# Exploring a nanobody interface with a DUF995 protein

The target is a DUF995 domain-containing protein from Alphaproteobacteria: MQVADAPLTAQEFEAYATGKTLSYAQGGVVWGAEQYLPGRRVIWAFTEDDCQYGHWFEDQGNICFLYEDQDQPQCWRFFRETTGLRAIFMGADGGTSLSEVGQSETPLNCPGPDVGV

The binder starts as this nanobody: DVQLVESGGGLVQPGGSLRLSCAASGFNSDDYAMGWFRQAPGKEREFIGAIIVALNFPFYAVSEKGRFTISRDNSKNTLYLQMNSLRPEDTAVYYCAALPLAPGGSNLEDYWGQGTLVTVSS

Co-folded model of the target and the binder:
Amino acid sequence: MQVADAPLTAQEFEAYATGKTLSYAQGGVVWGAEQYLPGRRVIWAFTEDDCQYGHWFEDQGNICFLYEDQDQPQCWRFFRETTGLRAIFMGADGGTSLSEVGQSETPLNCPGPDVGV
Amino acid sequence: DVQLVESGGGLVQPGGSLRLSCAASGFNSDDYAMGWFRQAPGKEREFIGAIIVALNFPFYAVSEKGRFTISRDNSKNTLYLQMNSLRPEDTAVYYCAALPLAPGGSNLEDYWGQGTLVTVSS
Repeated sequence: MQVADAPLTAQEFEAYATGKTLSYAQGGVVWGAEQYLPGRRVIWAFTEDDCQYGHWFEDQGNICFLYEDQDQPQCWRFFRETTGLRAIFMGADGGTSLSEVGQSETPLNCPGPDVGV
Repeated sequence: DVQLVESGGGLVQPGGSLRLSCAASGFNSDDYAMGWFRQAPGKEREFIGAIIVALNFPFYAVSEKGRFTISRDNSKNTLYLQMNSLRPEDTAVYYCAALPLAPGGSNLEDYWGQGTLVTVSS
């Protein structure tokens, strides 16, 4: 039996990710960090000045992310491996692949969308 | 001129602690994740963890079980690795590294220090 032949369901992904902040990489290049919050909310950041807020949802077996500054969702399939998650982009090009390289239970140091006075 | 200079390695007894330092210069650290790797004799290099400098955000390899803590002093541009509850299997050369951060990082080189030896001996 092949391990991890099927992508994670939304419930499996939620159970793994919620409460964690994960960092991904491709080809030795780090792709920032993404915090997974209750209610399927996310914050993605490369710098403290560049925090992108959004949420994720399931669509046709994919895990899709929609950020407030973007018009279109980005849809992925996630696979559980012994070293963490692997994500494959479900776009036209045959799939960009990112691998989880590390995690933390510490939240990103990002302000909320309504951080005023 | 890029430099990563590790220090703080040495001989320590099992159960002891060490703090490694990595002084960095010659590049803009905000374009990098600064991290620690180790390589034991006859083993492949192993990722321990890193900090995304521009976020001040540390993260650790999935296999890391909480004995090691990464921090950074912004004023000194120095990366630290606090190692606690050391065991003989932690004996290795520890390397400081600067790993490029996307999206601009695909055109940047990674940088590596020369390493510092930690020996945990009973």

The site spans target strands carrying Thr21, Ser23 and Val101 to Ser104, and loops around Val30 and Phe46. The nanobody's CDR2 loop reaches across both regions, while CDR3 meets the target loops. Backbone hydrogen bonds link binder Tyr60 to target Gln103, and binder Pro100 and Ala102 to target Val30.

All structures here are predicted, and the binding outcomes are computed from them rather than measured. Each candidate adds substitutions to the template, the best design so far. Numbering runs sequentially along each chain, without an antibody scheme.

## What do F59Y and A102L do together?

The pair scores below the template. Binder Phe59 originally rests against target Ser23 and Val101 to Gln103, while binder Ala102 touches target Trp31. The added hydroxyl or the bulkier leucine might fit poorly, but the candidate cannot be placed reliably, so neither can be singled out.

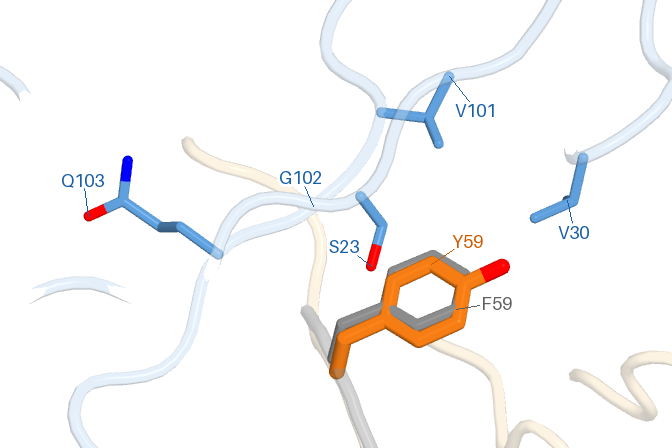
F59Y near target Ser23, Val101 and Gln103, with the old side chain gray, the new one orange and target residues blue. Each close-up shows one of several predicted models, with close polar atoms joined by dashes; a bond that most other predictions lack is treated as absent in the text.

## How do F59H and L101R fare?

Computed binding goes down sharply, leaving no dependable model of the complex. In the template, CDR3's Leu101 lies against target Val30 and Phe46. Arginine would bring charge to that greasy patch, while histidine makes position 59 more polar. Either could be costly.

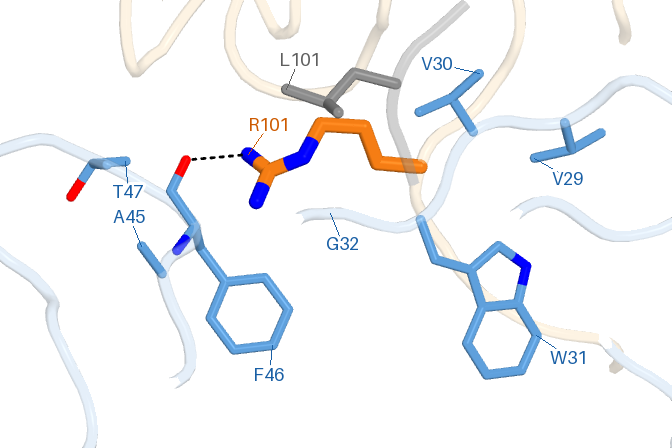
L101R beside target Val30, Trp31 and Phe46.

## What happens with A54R and L55N?

The calculation strongly disfavors them. In CDR2, Ala54 meets target Thr47, and Leu55 runs along target Ala45 to Glu48. The new arrangement is uncertain, but arginine may be too large for the first spot and asparagine too polar for the second.

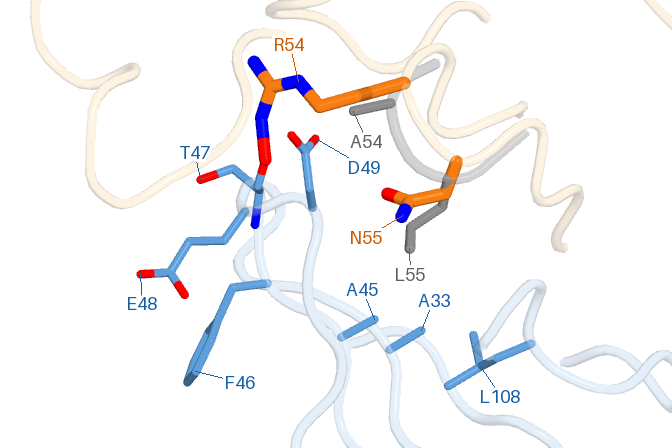
A54R and L55N with target Phe46, Thr47 and Glu48.

## What does L55Q do alone?

Predicted binding is weaker. Glutamine has the length to reach the target's Ala45 to Glu48 stretch, but ends in an amide where leucine offers a hydrocarbon branch. Lost nonpolar contact is a plausible cause, though no trustworthy pose confirms it.

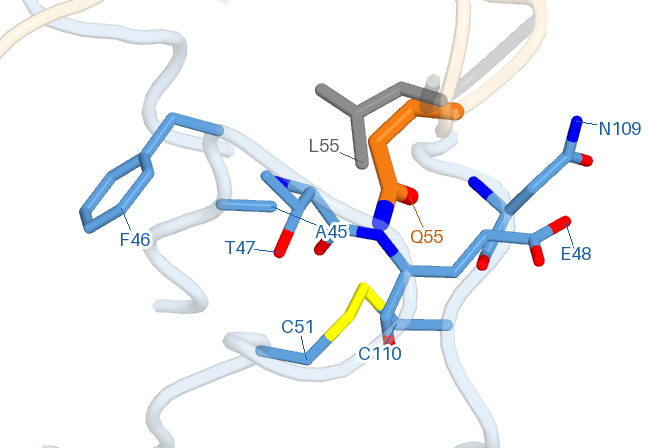
L55Q alongside target Ala45 to Glu48.

## How much does I52V matter?

This candidate scores far below the template. Binder Ile52, in CDR2, sits against target Gly32, and the valine version finds no convincing placement. Glycine has no side chain to fill a gap, so losing even one carbon may leave the binder short of the target backbone.

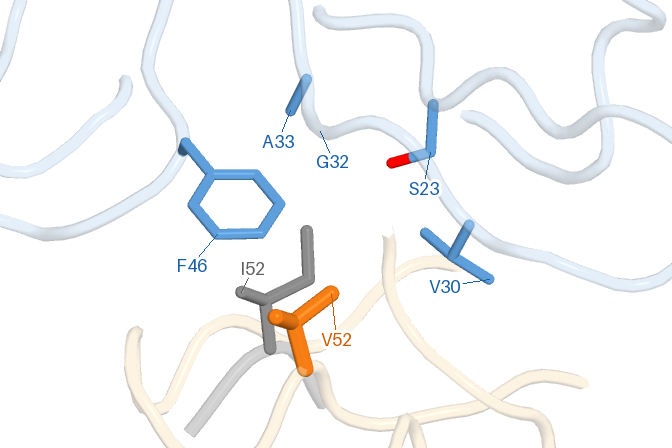
I52V near target Val30, Gly32 and Ala33.

## Where does P100F take the design?

Computed binding falls steeply, and the bound geometry becomes unclear. Binder Pro100 makes a backbone hydrogen bond with target Val30. Proline's ring restricts the backbone and may hold CDR3 in shape for that bond, a constraint phenylalanine cannot supply.

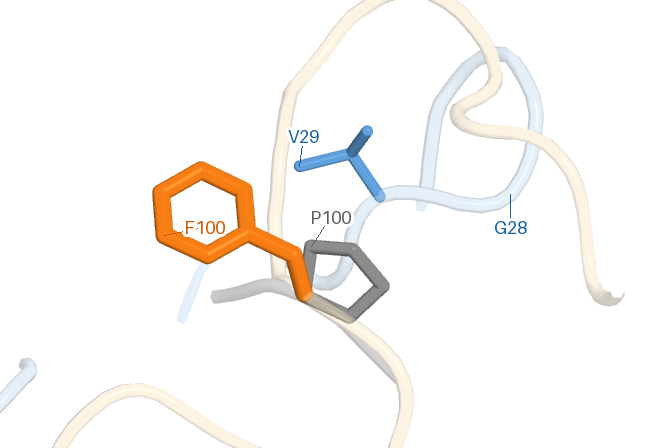
P100F laid onto the template's pose, near target Gly28 and Val29.

## What about A102L with P103D?

The candidate scores about level with the template, which stays in place. Binder Leu102 keeps alanine's backbone bond to target Val30 and contact with Trp31, and also reaches Val29. Binder Asp103 touches target Phe46 as proline does, but sits near the similarly negative target Asp50.

Elsewhere, binder Ala33 loses target Val30, and binder Leu55 loses target Glu48. Gains and losses may cancel.

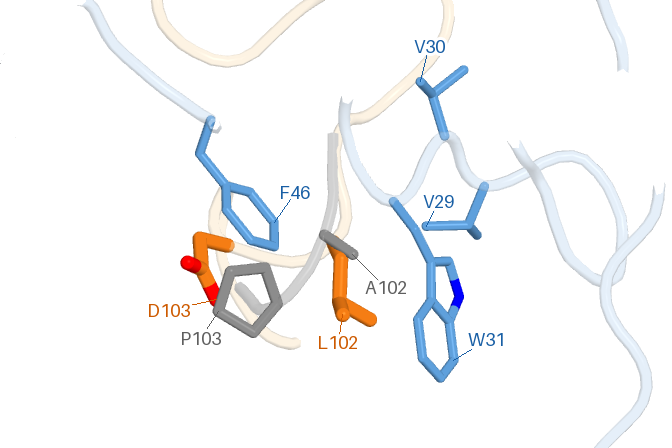
A102L and P103D with target Val29, Trp31 and Phe46.

## How does the calculation treat A54H and F59Q?

It disfavors them heavily and settles on no clear complex. Histidine could crowd target Thr47 where alanine fits, and glutamine removes the hydrophobic ring that meets the target strands around Ser23 and Gly102. Their effects cannot be separated here.

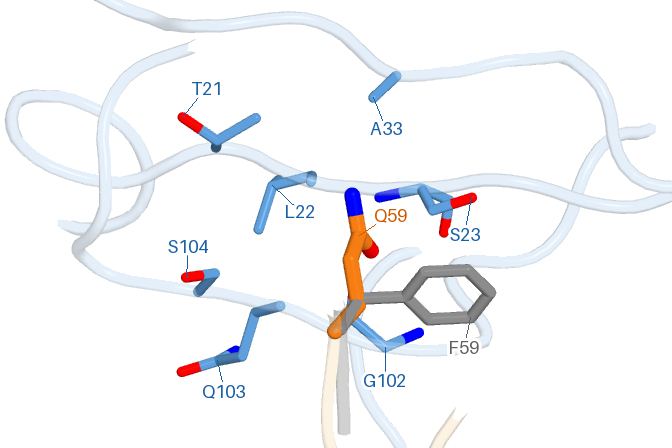
F59Q overlaid on the template's pose, beside target Ser23, Gly102 and Gln103.

## What follows from F57N and P100T?

Predicted binding is much weaker. CDR2's Phe57 ordinarily touches target Thr21, Ala33, Ser104 and Leu108, a surface that a small amide would probably cover poorly. Threonine also removes the proline at the bond to target Val30. Without a reliable structure, both remain suspects.

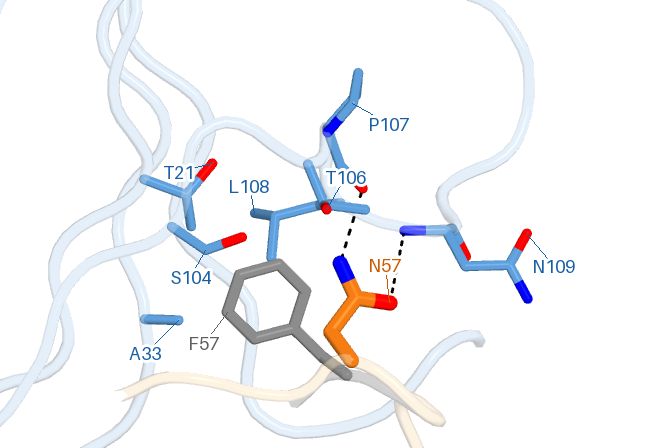
F57N among target Thr21, Ser104 and Leu108.

## What difference does L55T make?

It scores well below the template, with its position on the target unresolved. Threonine is shorter and more polar than leucine and probably cannot span target Ala45 to Glu48. Together with glutamine's result, this suggests that binder position 55 needs both reach and hydrophobicity.

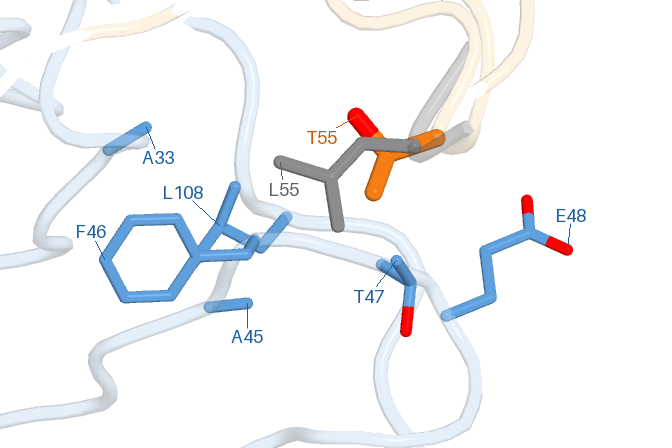
L55T placed on the template's pose, along target Ala45 to Glu48.

## How does F59L compare?

Computed binding goes up substantially, and this candidate becomes the template. Binder Leu59 retains the contacts with target Ser23, Gly102 and Gln103 but gives up Val101. Nearby, binder Phe57 gains target Pro107 and loses target Ala33.

Leucine stays nonpolar while shedding the flat ring, which may let CDR2 settle better against the strands. The earlier tyrosine, histidine and glutamine all add polar groups, although none is tested alone.

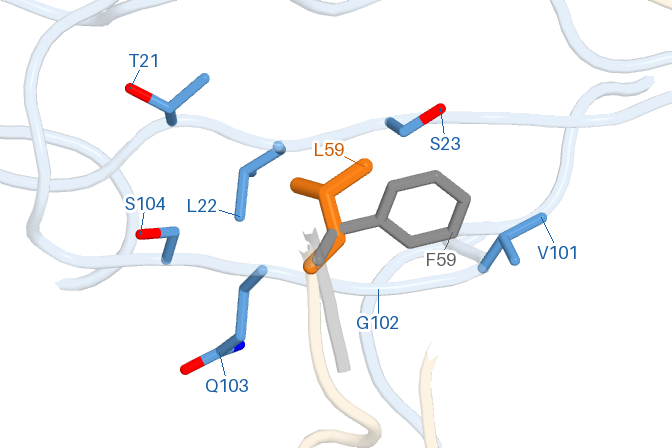
F59L against target Ser23, Gly102 and Gln103.

## What does L101K do to the new template?

Predicted binding becomes far weaker, and no credible pose emerges. Lysine puts a positive charge where the binder's leucine meets target Val30 and Phe46. As in the arginine candidate, the likely problem is that these hydrophobic side chains offer a charge nothing to pair with.

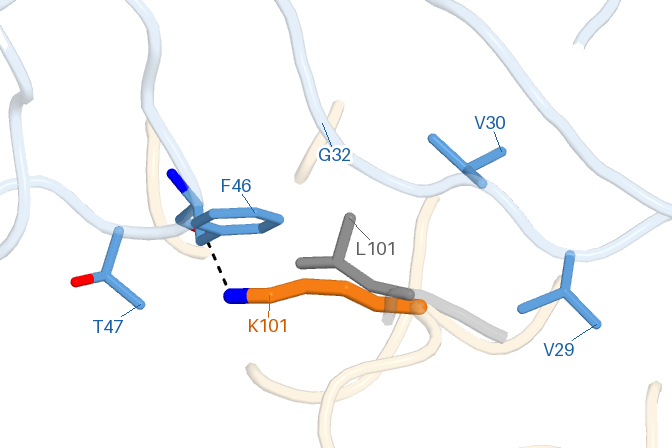
L101K near target Val30 and Phe46.

## What is the effect of L99S?

The calculation disfavors it by a wide margin. CDR3's Leu99 leans on target Val30, and small, polar serine would probably leave that valine less covered. Leucine might also support the loop's shape, but the model is too uncertain to tell.

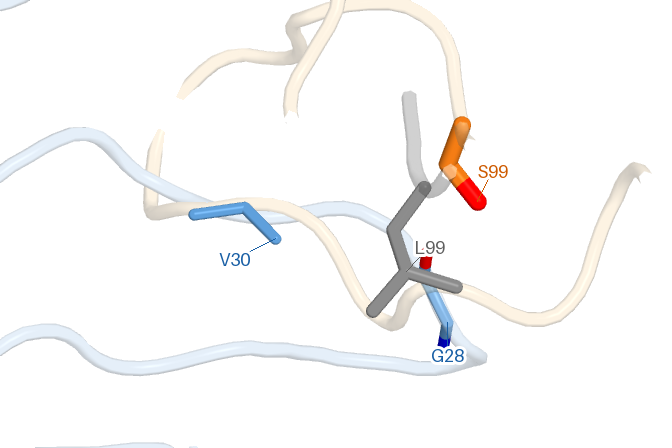
L99S superimposed on the template's pose, with target Gly28 and Val30.

## How do F57N and L101F combine?

They score far below the template and yield no well-defined complex. Binder Phe57 now contacts target Thr21, Ser104 and Thr106 to Leu108, which asparagine may serve poorly. Phenylalanine keeps binder position 101 hydrophobic but could be too bulky beside target Val30 and Phe46. Neither substitution is isolated.

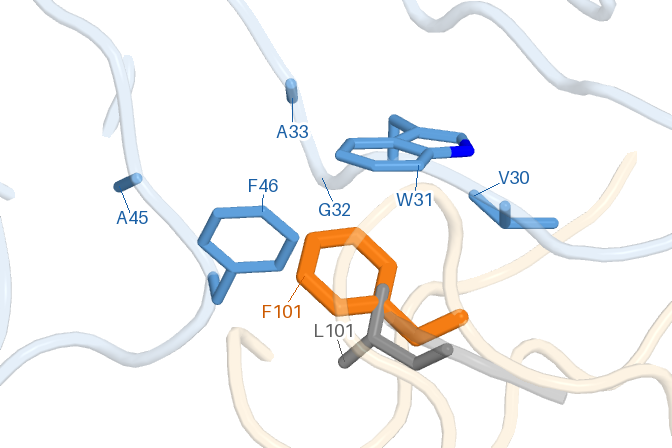
L101F laid onto the template's pose, near target Val30, Gly32 and Phe46.

## What happens with F57L?

Predicted binding is stronger, so F57L joins F59L in the template. Binder Leu57 keeps target Thr21 and Thr106 while releasing Ser104, Pro107 and Leu108. Its neighbors take up some of that surface: binder Leu55 reaches target Leu108, and the backbone of binder Pro58 hydrogen-bonds to target Ser104. A smaller hydrophobic side chain seems to let the surrounding loop fit more closely.

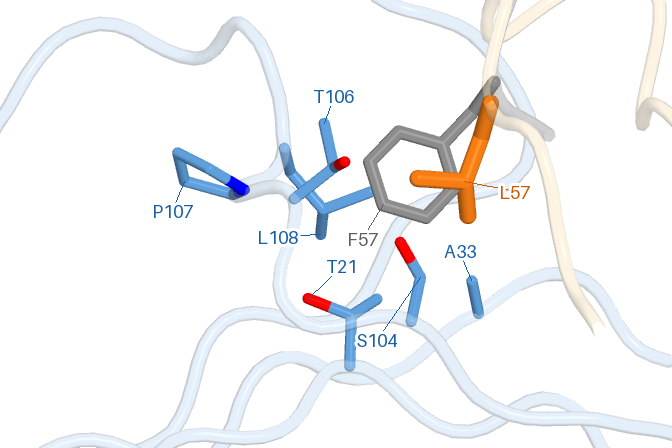
F57L with target Thr21, Ser104, Thr106 and Leu108.

## How does L55R fare?

Computed binding drops a long way, with no secure placement for the nanobody. Binder Leu55 now bridges the target's Ala45 to Glu48 stretch and Leu108. Although target Glu48 might attract arginine, the result agrees with the polar replacements in suggesting that nonpolar fit matters more here.

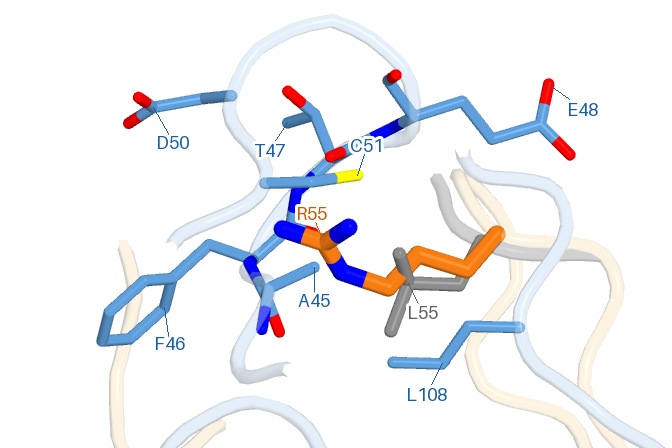
R­eplacement L55R on the template's pose, beside target Phe46, Glu48 and Leu108.

## What does A54H do by itself?

It is strongly disfavored by the calculation, so histidine is costly even without F59Q. The binder's alanine presents only a methyl group to target Thr47. A polar ring may not fit there, though the candidate's own contacts cannot be established.

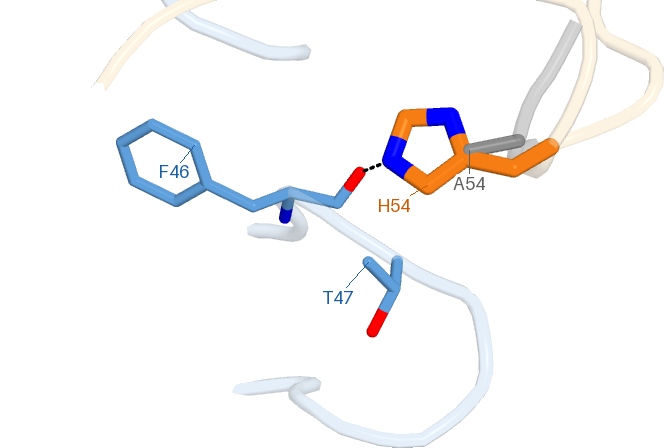
A54H next to target Phe46 and Thr47.

## What do P103N and S106T change?

The pair scores above the template, and both substitutions are kept. In CDR3, Asn103 preserves proline's contact with target Phe46, without the charge that aspartate brings near target Asp50. Binder Ser106 only grazes target Val29, and its threonine replacement has no consistent partner on the target.

Binder Leu99 also regains its hold on target Val30, which is missing in the preceding template. A subtle loop adjustment is possible, but the contacts do not show which substitution is responsible.

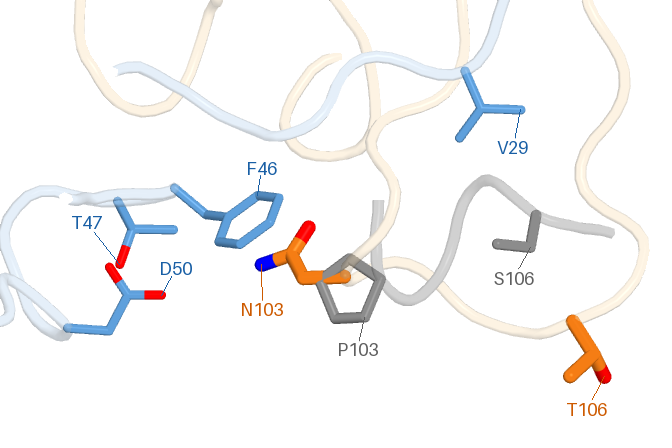
P103N and S106T with target Val29, Phe46 and Asp50.

## The design with F57L, F59L, P103N and S106T

That last candidate is the best overall, with a confidently modelled interface and far stronger predicted binding than the start: DVQLVESGGGLVQPGGSLRLSCAASGFNSDDYAMGWFRQAPGKEREFIGAIIVALNLPLYAVSEKGRFTISRDNSKNTLYLQMNSLRPEDTAVYYCAALPLANGGTNLEDYWGQGTLVTVSS

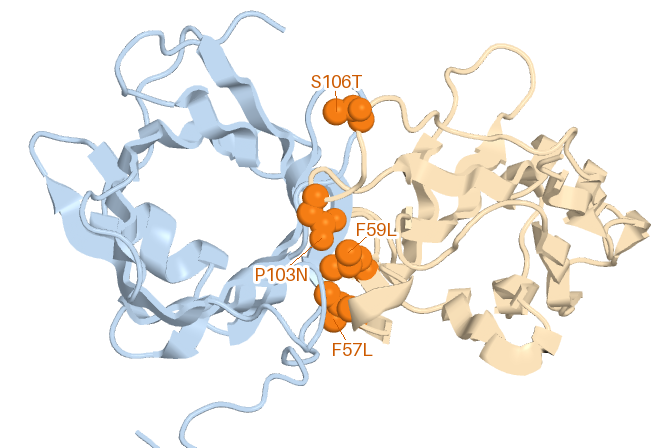
The whole final complex, with the target pale blue, the binder pale orange and side chains that differ from the start as orange spheres.

## What this target wants from a binder

The predictions favor a largely hydrophobic interface with carefully sized side chains. In CDR2, that means isoleucine at 52 against target Gly32, small alanine at 54 beside target Thr47, and leucine at 55 along target Ala45 to Glu48. At binder positions 57 and 59, facing the target strands, leucine is favored over phenylalanine even though it touches less of the target itself.

In CDR3, the calculation favors Leu99 and Leu101 around target Val30, with Leu101 also meeting target Phe46, and proline at 100. Neutral Asn103 is favored together with binder Thr106. The final model retains the backbone bonds to target Val30 and Gln103. It also keeps framework Phe47 against target Val101 and framework Val62 against target Thr83, although no candidate tests those positions.

The predictions argue against polar or charged replacements for the binder's leucines at 55, 99 and 101, against bulk at 54, and against shortening Ile52 or replacing Pro100.